# Designing a minibinder against an AhpC/TSA family protein

Target sequence: MKKYSIIFIFLLTIIACNKRKLSEDEEHLNMYFNEKQHTDLSKLNNYFIVVISGNCGSCTEKTIKFLKQLGDRKNYKFSDYKKIVIIPRNNSEVLDSMKNTNIEFIVDEGFELEKYGVNFQRNAFFEFKKSQLFYKDWLYLDNVDTISKKYGFILK

Starting binder: QEFYFAPTRSDIERFIRWYEEDYLAPQARAPRGSSREARRRQQFNRRARERYRQYLRLLAAMQ

Co-folded model of the target and the binder:
Amino acid sequence: MKKYSIIFIFLLTIIACNKRKLSEDEEHLNMYFNEKQHTDLSKLNNYFIVVISGNCGSCTEKTIKFLKQLGDRKNYKFSDYKKIVIIPRNNSEVLDSMKNTNIEFIVDEGFELEKYGVNFQRNAFFEFKKSQLFYKDWLYLDNVDTISKKYGFILK
Amino acid sequence: QEFYFAPTRSDIERFIRWYEEDYLAPQARAPRGSSREARRRQQFNRRARERYRQYLRLLAAMQ
Repeated sequence: MKKYSIIFIFLLTIIACNKRKLSEDEEHLNMYFNEKQHTDLSKLNNYFIVVISGNCGSCTEKTIKFLKQLGDRKNYKFSDYKKIVIIPRNNSEVLDSMKNTNIEFIVDEGFELEKYGVNFQRNAFFEFKKSQLFYKDWLYLDNVDTISKKYGFILK
Repeated sequence: QEFYFAPTRSDIERFIRWYEEDYLAPQARAPRGSSREARRRQQFNRRARERYRQYLRLLAAMQ
């Protein structure tokens, strides 16, 4: 009984720590969007945010392939999700290739998001459900495939 | 088709100047708020300080 009580308390501590980390990321994203993009994220319901860090060209290439599939596909579970991508530099080829999708690109020239603790060393994927940050992961090479499968795609 | 968007030296120097000149000084003069606001400010300060230190190292590596 004492052994299982200690394990239960430890698990509750881990769950609370994870929820606090998500709450911190949510607060920082809210501040960035409110102050720099004049957007109240609390008025959005279900949506994705992808932050491109700029540190890995091959990771970003694969992330862009995932994003194109996410934005091109119609009549699926996430068709009505708003999809926001923050990119640190204007790239007309990338933006033009997705202009006919429901992806909204935000070009954060000068890395202003760094002032809000938003830009990470890796590309980051965020899912918001009912206006709350529900899921966060990193978009590095192998993990992009894992995330893609989670959302119903196979990348080539 | 280059997908590398790393911050330039100018981007890094701009962040460092902002942190030293515009961020630290206002924080030193900030009035006392609620304990919840103080904790939020402390959390934000930790992330800003961590990034500042990382950028100082990166700038040193760029010469």

All structures and outcomes here are computed predictions of the binding interface, not measurements.

## Round 1: Gln6 and Trp51

Q: My colleague expects glutamine in place of Ala6, with tryptophan in place of Arg51, to bind more poorly than the baseline (the best design so far). Do you agree?

A: Yes, predicted binding is weaker, so the starting binder remains the baseline. Ala6, in the binder's opening loop, made backbone hydrogen bonds to target Gly54 and Arg89. Arg51, in its second helix, formed a salt bridge with target Glu114, which tryptophan cannot do. The variant has no reliable placement, and either substitution could be responsible.

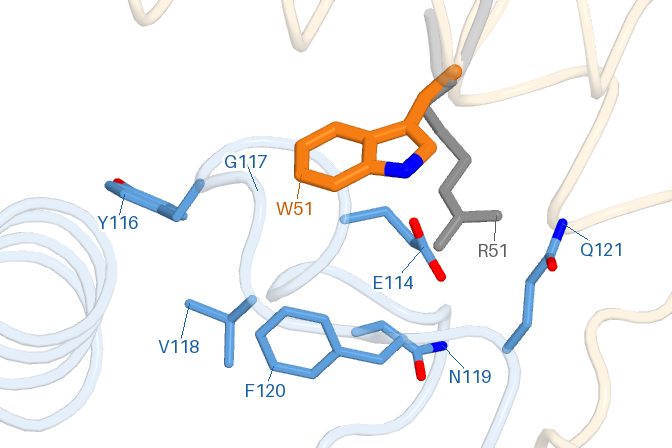
Tryptophan (orange) in place of Arg51 (gray), overlaid on the earlier pose, near target Glu114 and Asn119 (blue). The close-ups each come from a single predicted structure, whose polar contacts are dashed; the text counts only contacts that most of the models share.

## Round 2: Met44

Q: Would methionine in place of Phe44 tighten or loosen the predicted grip?

A: Likely neither, and the baseline stays. In the second helix, Phe44 rests against target His28, Met31 and Tyr116. Methionine loses His28 but keeps the others, suggesting that a flexible hydrophobic chain can stand in for the ring.

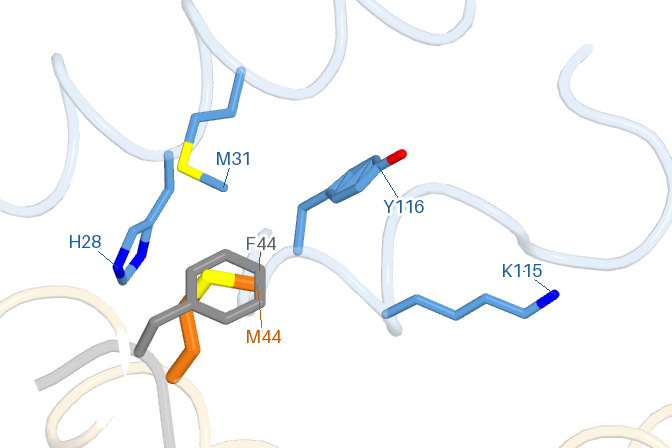
Methionine in place of Phe44, near target His28, Met31 and Tyr116.

## Round 3: Lys51

Q: Is lysine in place of Arg51 an upgrade?

A: No, it is a predicted sideways move and is not kept. Lysine preserves the salt bridge to target Glu114 and adds a hydrogen bond to Asn119. Either positive side chain seems to serve.

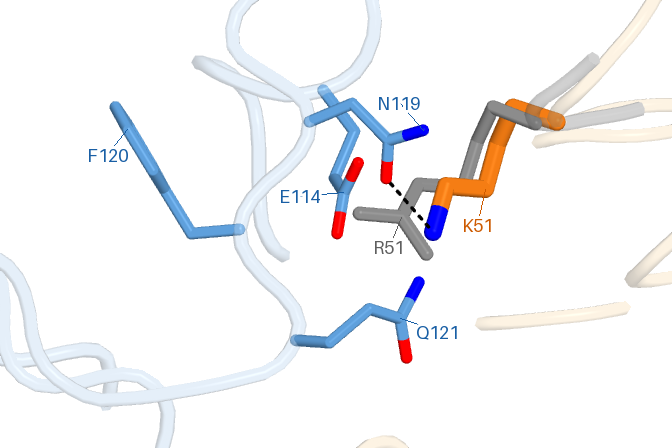
Lysine in place of Arg51, near target Glu114 and Asn119.

## Round 4: Pro6

Q: Is my colleague right that proline in place of Ala6 weakens binding?

A: No, predicted binding is stronger, and this becomes the baseline. Lacking an amide hydrogen, proline loses the backbone bond to target Gly54 but keeps the one to Arg89. Binder Phe3 gains target Glu93, while binder Phe5 trades Ile52 for Val94. Proline may stiffen the loop in a useful shape.

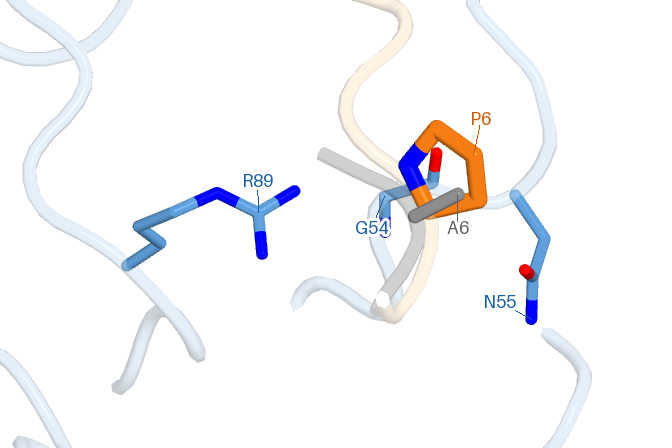
Proline in place of Ala6, near target Gly54 and Arg89.

## Round 5: Met44 and Arg45

Q: Would methionine in place of Phe44, with arginine in place of Asn45, tighten or loosen the grip?

A: Tighten it, the prediction says, and both enter the baseline. Met44 keeps the ring's target partners, His28, Met31 and Tyr116, while neither residue at neighboring position 45 holds a lasting contact. Binder Arg51 gains target Asn119, but binder Arg46 loses its salt bridge to Glu24. These contacts do not explain the gain, and Arg45 is not tested alone.

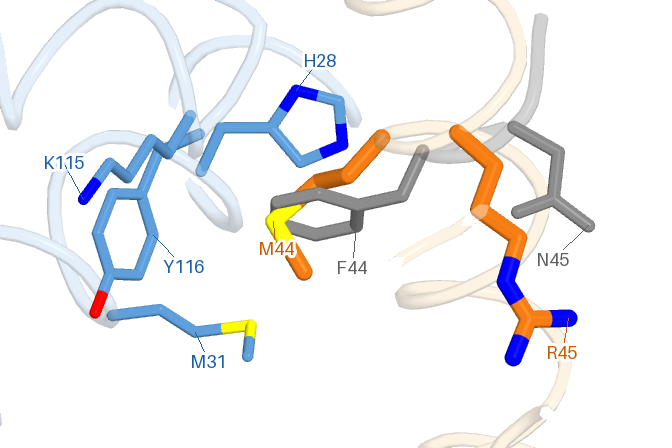
Methionine in place of Phe44 and arginine in place of Asn45, with target His28, Met31 and Tyr116.

## Round 6: Val6 and Gln51

Q: Is valine in place of Pro6, with glutamine in place of Arg51, an upgrade?

A: No, it is a large predicted downgrade, with no dependable binding position. Valine removes proline's constraint on the loop, and neutral glutamine cannot form a salt bridge with target Glu114. Either loss might matter.

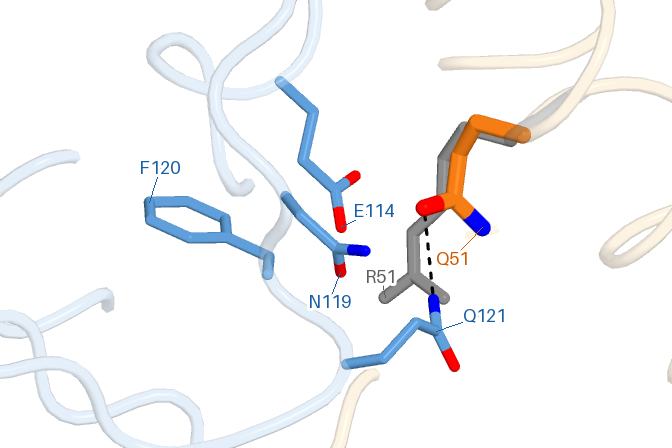
Glutamine in place of Arg51, near target Glu114, Asn119 and Gln121.

## Round 7: Val11 and Asp14

Q: My colleague expects poorer binding from valine in place of Asp11 and aspartate in place of Arg14. Is that so?

A: Yes, predicted binding is far poorer, and the pose is uncertain. In the first helix, Asp11 paired with target Arg89 and touched Phe111, while Arg14 only grazed Gly110 and Phe111. Losing the salt bridge is a plausible cause, but the charge reversal may contribute.

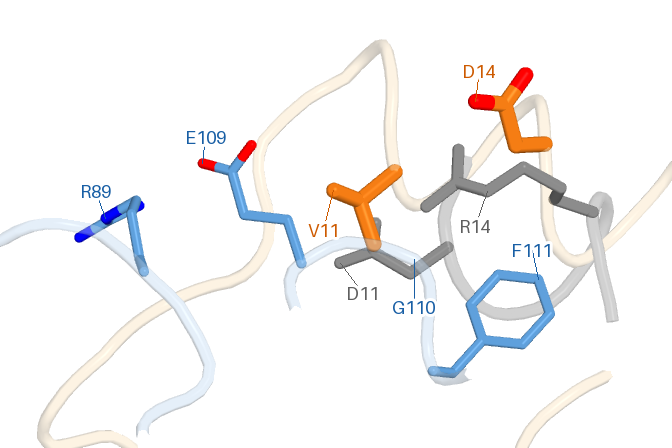
Valine in place of Asp11 and aspartate in place of Arg14, near target Arg89 and Phe111.

## Round 8: Gly15 and Gln44

Q: Would glycine in place of Phe15, with glutamine in place of Met44, tighten or loosen the grip?

A: Loosen it greatly in the model, leaving no trustworthy pose. Glycine removes the ring lying against target Glu114 and may destabilize the first helix. Glutamine brings a polar amide to the site facing target Met31 and Tyr116. Their effects cannot be separated.

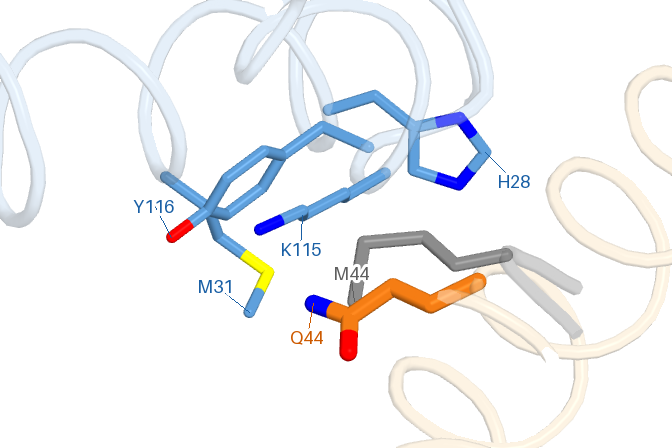
Glutamine in place of Met44, overlaid on the earlier pose, near target His28, Met31 and Tyr116.

## Round 9: Lys3 and Met7

Q: Is lysine in place of Phe3, with methionine in place of Pro7, an upgrade?

A: No, it is a predicted downgrade. The loop's Phe3 covered target Gly57, Thr60, Glu61, Ile64, Glu93 and Val94, whereas lysine merely brushes Asn91. Met7 keeps target Phe111 and gains a backbone bond to Gly54, as binder Phe5 loses its own. The loop appears to slip, perhaps through either substitution.

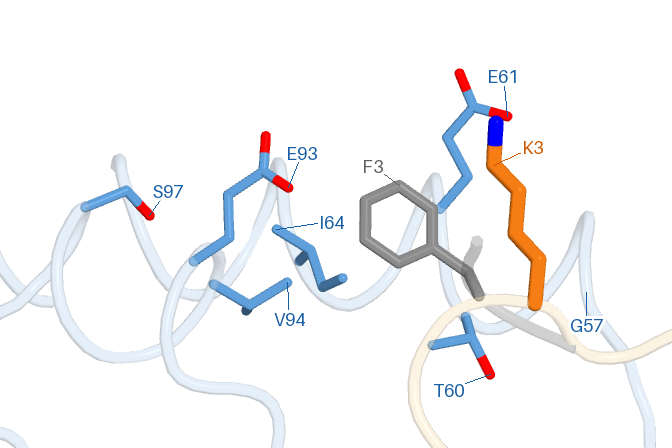
Lysine in place of Phe3, near target Thr60, Ile64 and Val94.

## Round 10: Phe4 and His5

Q: Would phenylalanine in place of Tyr4, with histidine in place of Phe5, bind more poorly, as my colleague thinks?

A: Yes, far more poorly by prediction, with no settled placement. Tyr4 touched target Asn55, while Phe5 nestled among Gly54, Ile87, Pro88, Asn91 and Val94. Polar histidine may suit that partly hydrophobic site badly, though Tyr4's lost hydroxyl could also matter.

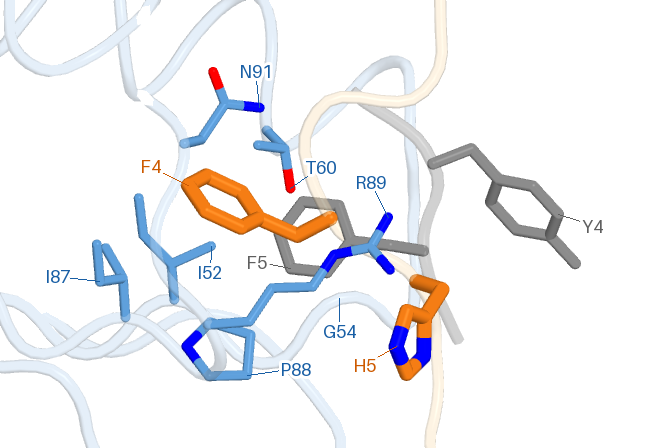
Histidine in place of Phe5 and phenylalanine in place of Tyr4, near target Gly54, Ile87 and Pro88.

## Round 11: Glu55

Q: Would glutamate in place of Tyr55 tighten or loosen the grip?

A: The predicted grip loosens sharply, and the pose becomes unreliable. From the second helix, Tyr55 leaned against target Glu114 and hydrogen-bonded to it. Glutamate removes both ring and donor, and probably repels that acidic partner.

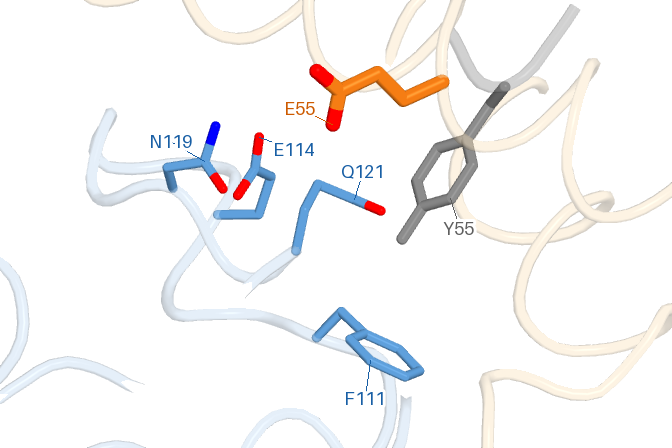
Glutamate in place of Tyr55, near target Glu114.

## Round 12: Leu3 and Phe40

Q: Is leucine in place of Phe3, with phenylalanine in place of Arg40, an upgrade?

A: No, the pair is a predicted sideways move and is set aside. Leucine reaches only target Thr60 and Glu61. In the second helix, Phe40 keeps arginine's contacts with target Glu27 and Met31 and adds His28. Both may be tolerated, or their effects may cancel.

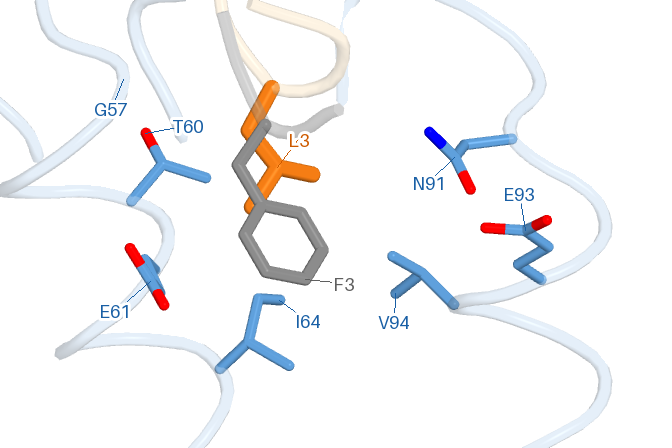
Leucine in place of Phe3, near target Thr60 and Glu61.

## Round 13: Ser6

Q: Is my colleague right to expect weaker binding from serine in place of Pro6?

A: Yes, it is predicted to be much weaker. Serine keeps the backbone bond to target Arg89, but binder Phe5 loses its own and shifts from target Val94 toward Ile52. A more flexible loop may seat that ring less well.

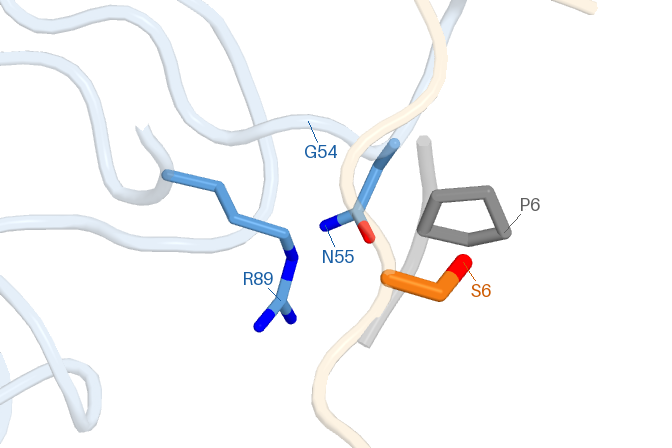
Serine in place of Pro6, near target Gly54 and Arg89.

## Round 14: Phe4 and Ser14

Q: Would phenylalanine in place of Tyr4, with serine in place of Arg14, tighten or loosen the grip?

A: Loosen it considerably, as modelled. Phe4 leaves target Asn55 for Gly54, Gly57, Thr60, Ile64 and Val94, while binder Phe3 moves from Gly57 and Thr60 to Asn55. Ser14 loses arginine's faint contacts. The loop rearrangement may be costly, but neither substitution is isolated.

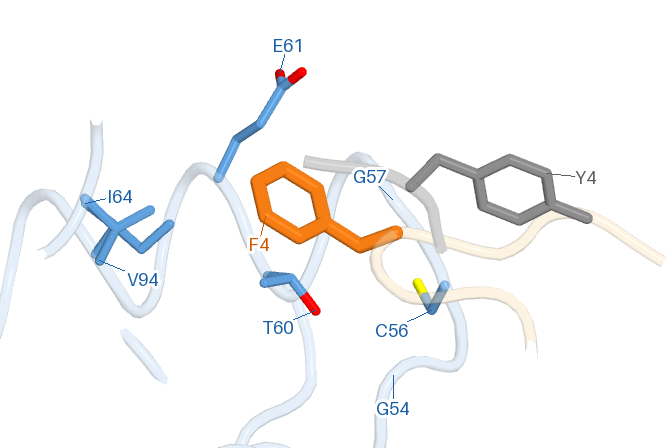
Phenylalanine in place of Tyr4, near target Gly57, Thr60, Ile64 and Val94.

## Round 15: Leu5

Q: Is leucine in place of Phe5 an upgrade?

A: No, it is a predicted downgrade. Leucine preserves the backbone bonds to target Gly54 and Arg89 but no longer reaches Ile87 or Val94. Hydrophobicity alone seems insufficient without the ring's size and shape.

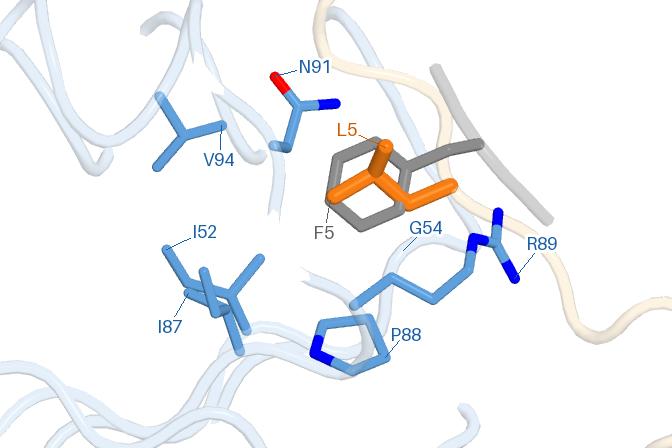
Leucine in place of Phe5, near target Ile87, Pro88 and Val94.

## Round 16: Phe40

Q: My colleague thinks phenylalanine in place of Arg40, on its own, weakens binding. Does it?

A: No, predicted binding is comparable, and the baseline stays. Both side chains lie against target Glu27 and Met31, so the charge seems dispensable. This suggests that Leu3 in round 12 was also roughly neutral.

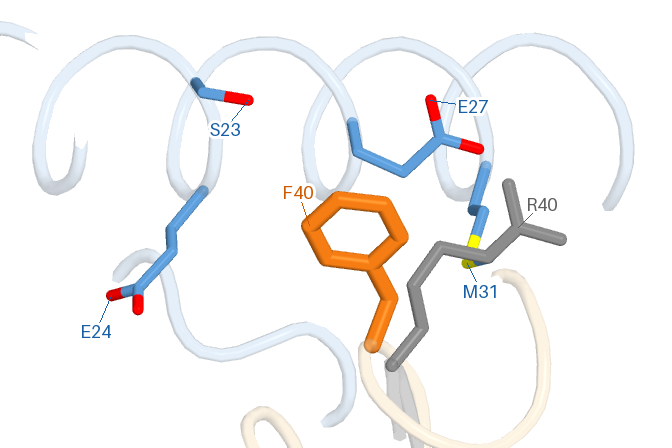
Phenylalanine in place of Arg40, near target Glu27 and Met31.

## Round 17: Ala6

Q: Would alanine in place of Pro6 tighten or loosen the grip?

A: Loosen it greatly, the prediction says. The backbone bond to target Gly54 returns, but binder Phe3 loses target Glu93 and binder Phe5 loses Val94. As with serine, proline's shaping of the loop appears to be missed.

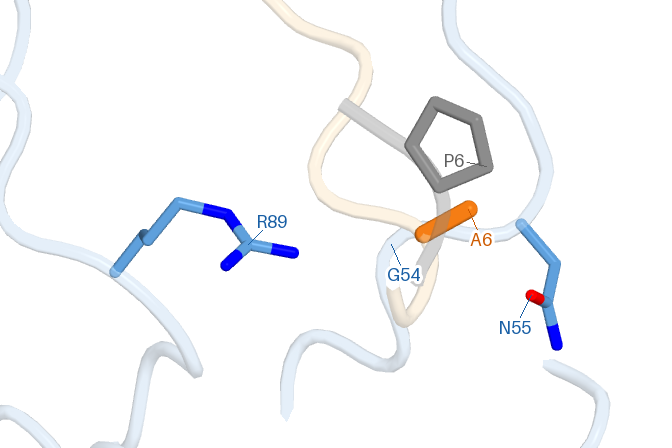
Alanine in place of Pro6, near target Gly54 and Arg89.

## Round 18: Tyr44

Q: Is tyrosine in place of Met44 an upgrade?

A: No, it is a predicted downgrade. The target partners remain His28, Met31 and Tyr116, so contacts do not explain it. Since phenylalanine matched methionine earlier, the hydroxyl may be the problem.

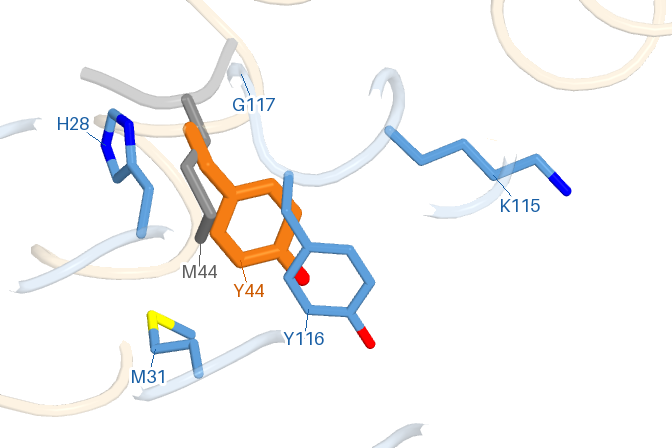
Tyrosine in place of Met44, near target His28, Met31 and Tyr116.

## Round 19: Glu22

Q: Does glutamate in place of Asp22 weaken binding, as my colleague suspects?

A: No, predicted binding is stronger, and the substitution is kept. Neither residue steadily touches the target from this first-helix position. Binder Arg46 regains its salt bridge to target Glu24, although it nears the like-charged Arg20, and binder Phe5 loses its backbone bond to Arg89. The benefit may be indirect, since glutamate favors helices more than aspartate does.

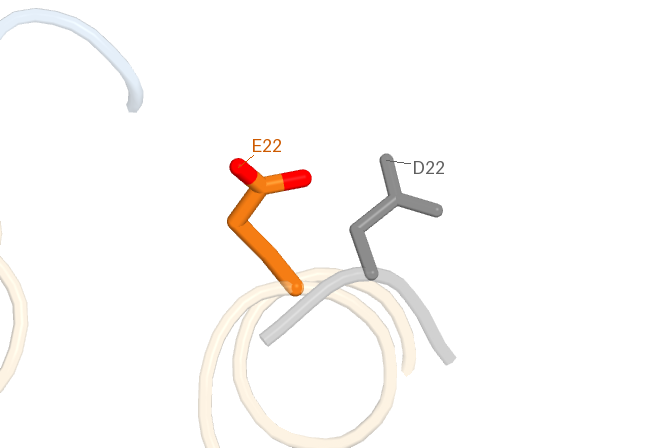
Glutamate in place of Asp22, with no target residue close enough to show.

## What this target wants from a binder

The best design carries Pro6, Glu22, Met44 and Arg45. It has a confidently modelled interface and is predicted to bind far better than the starting binder.

Final binder: QEFYFPPTRSDIERFIRWYEEEYLAPQARAPRGSSREARRRQQMRRRARERYRQYLRLLAAMQ

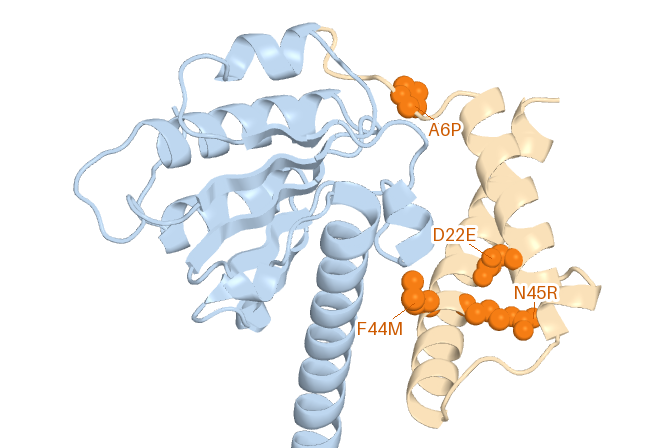
The final complex, with the target pale blue, the binder pale orange and the changed side chains as orange spheres.

In the binder's loop, the predictions favor proline at position 6 and phenylalanine at 5, against target Ile87, Pro88 and Val94. Position 3 appears to suit phenylalanine or leucine. Keeping Tyr4 is prudent, although it is replaced only in pairs.

In the helices, they favor arginine or lysine at 51 and tyrosine at 55, both facing target Glu114, and methionine or phenylalanine at 44, against Met31 and Tyr116. Paired substitutions tentatively support keeping Asp11 opposite target Arg89, and Phe15 against Glu114. Binder Arg47 bridges target Glu24 and Asp25 but is untested, while position 40 accepts arginine or phenylalanine. Glu22, and possibly Arg45, seem to help without touching the target.

The predictions argue against alanine or serine at 6, leucine at 5, tyrosine at 44 and a negative charge at 55.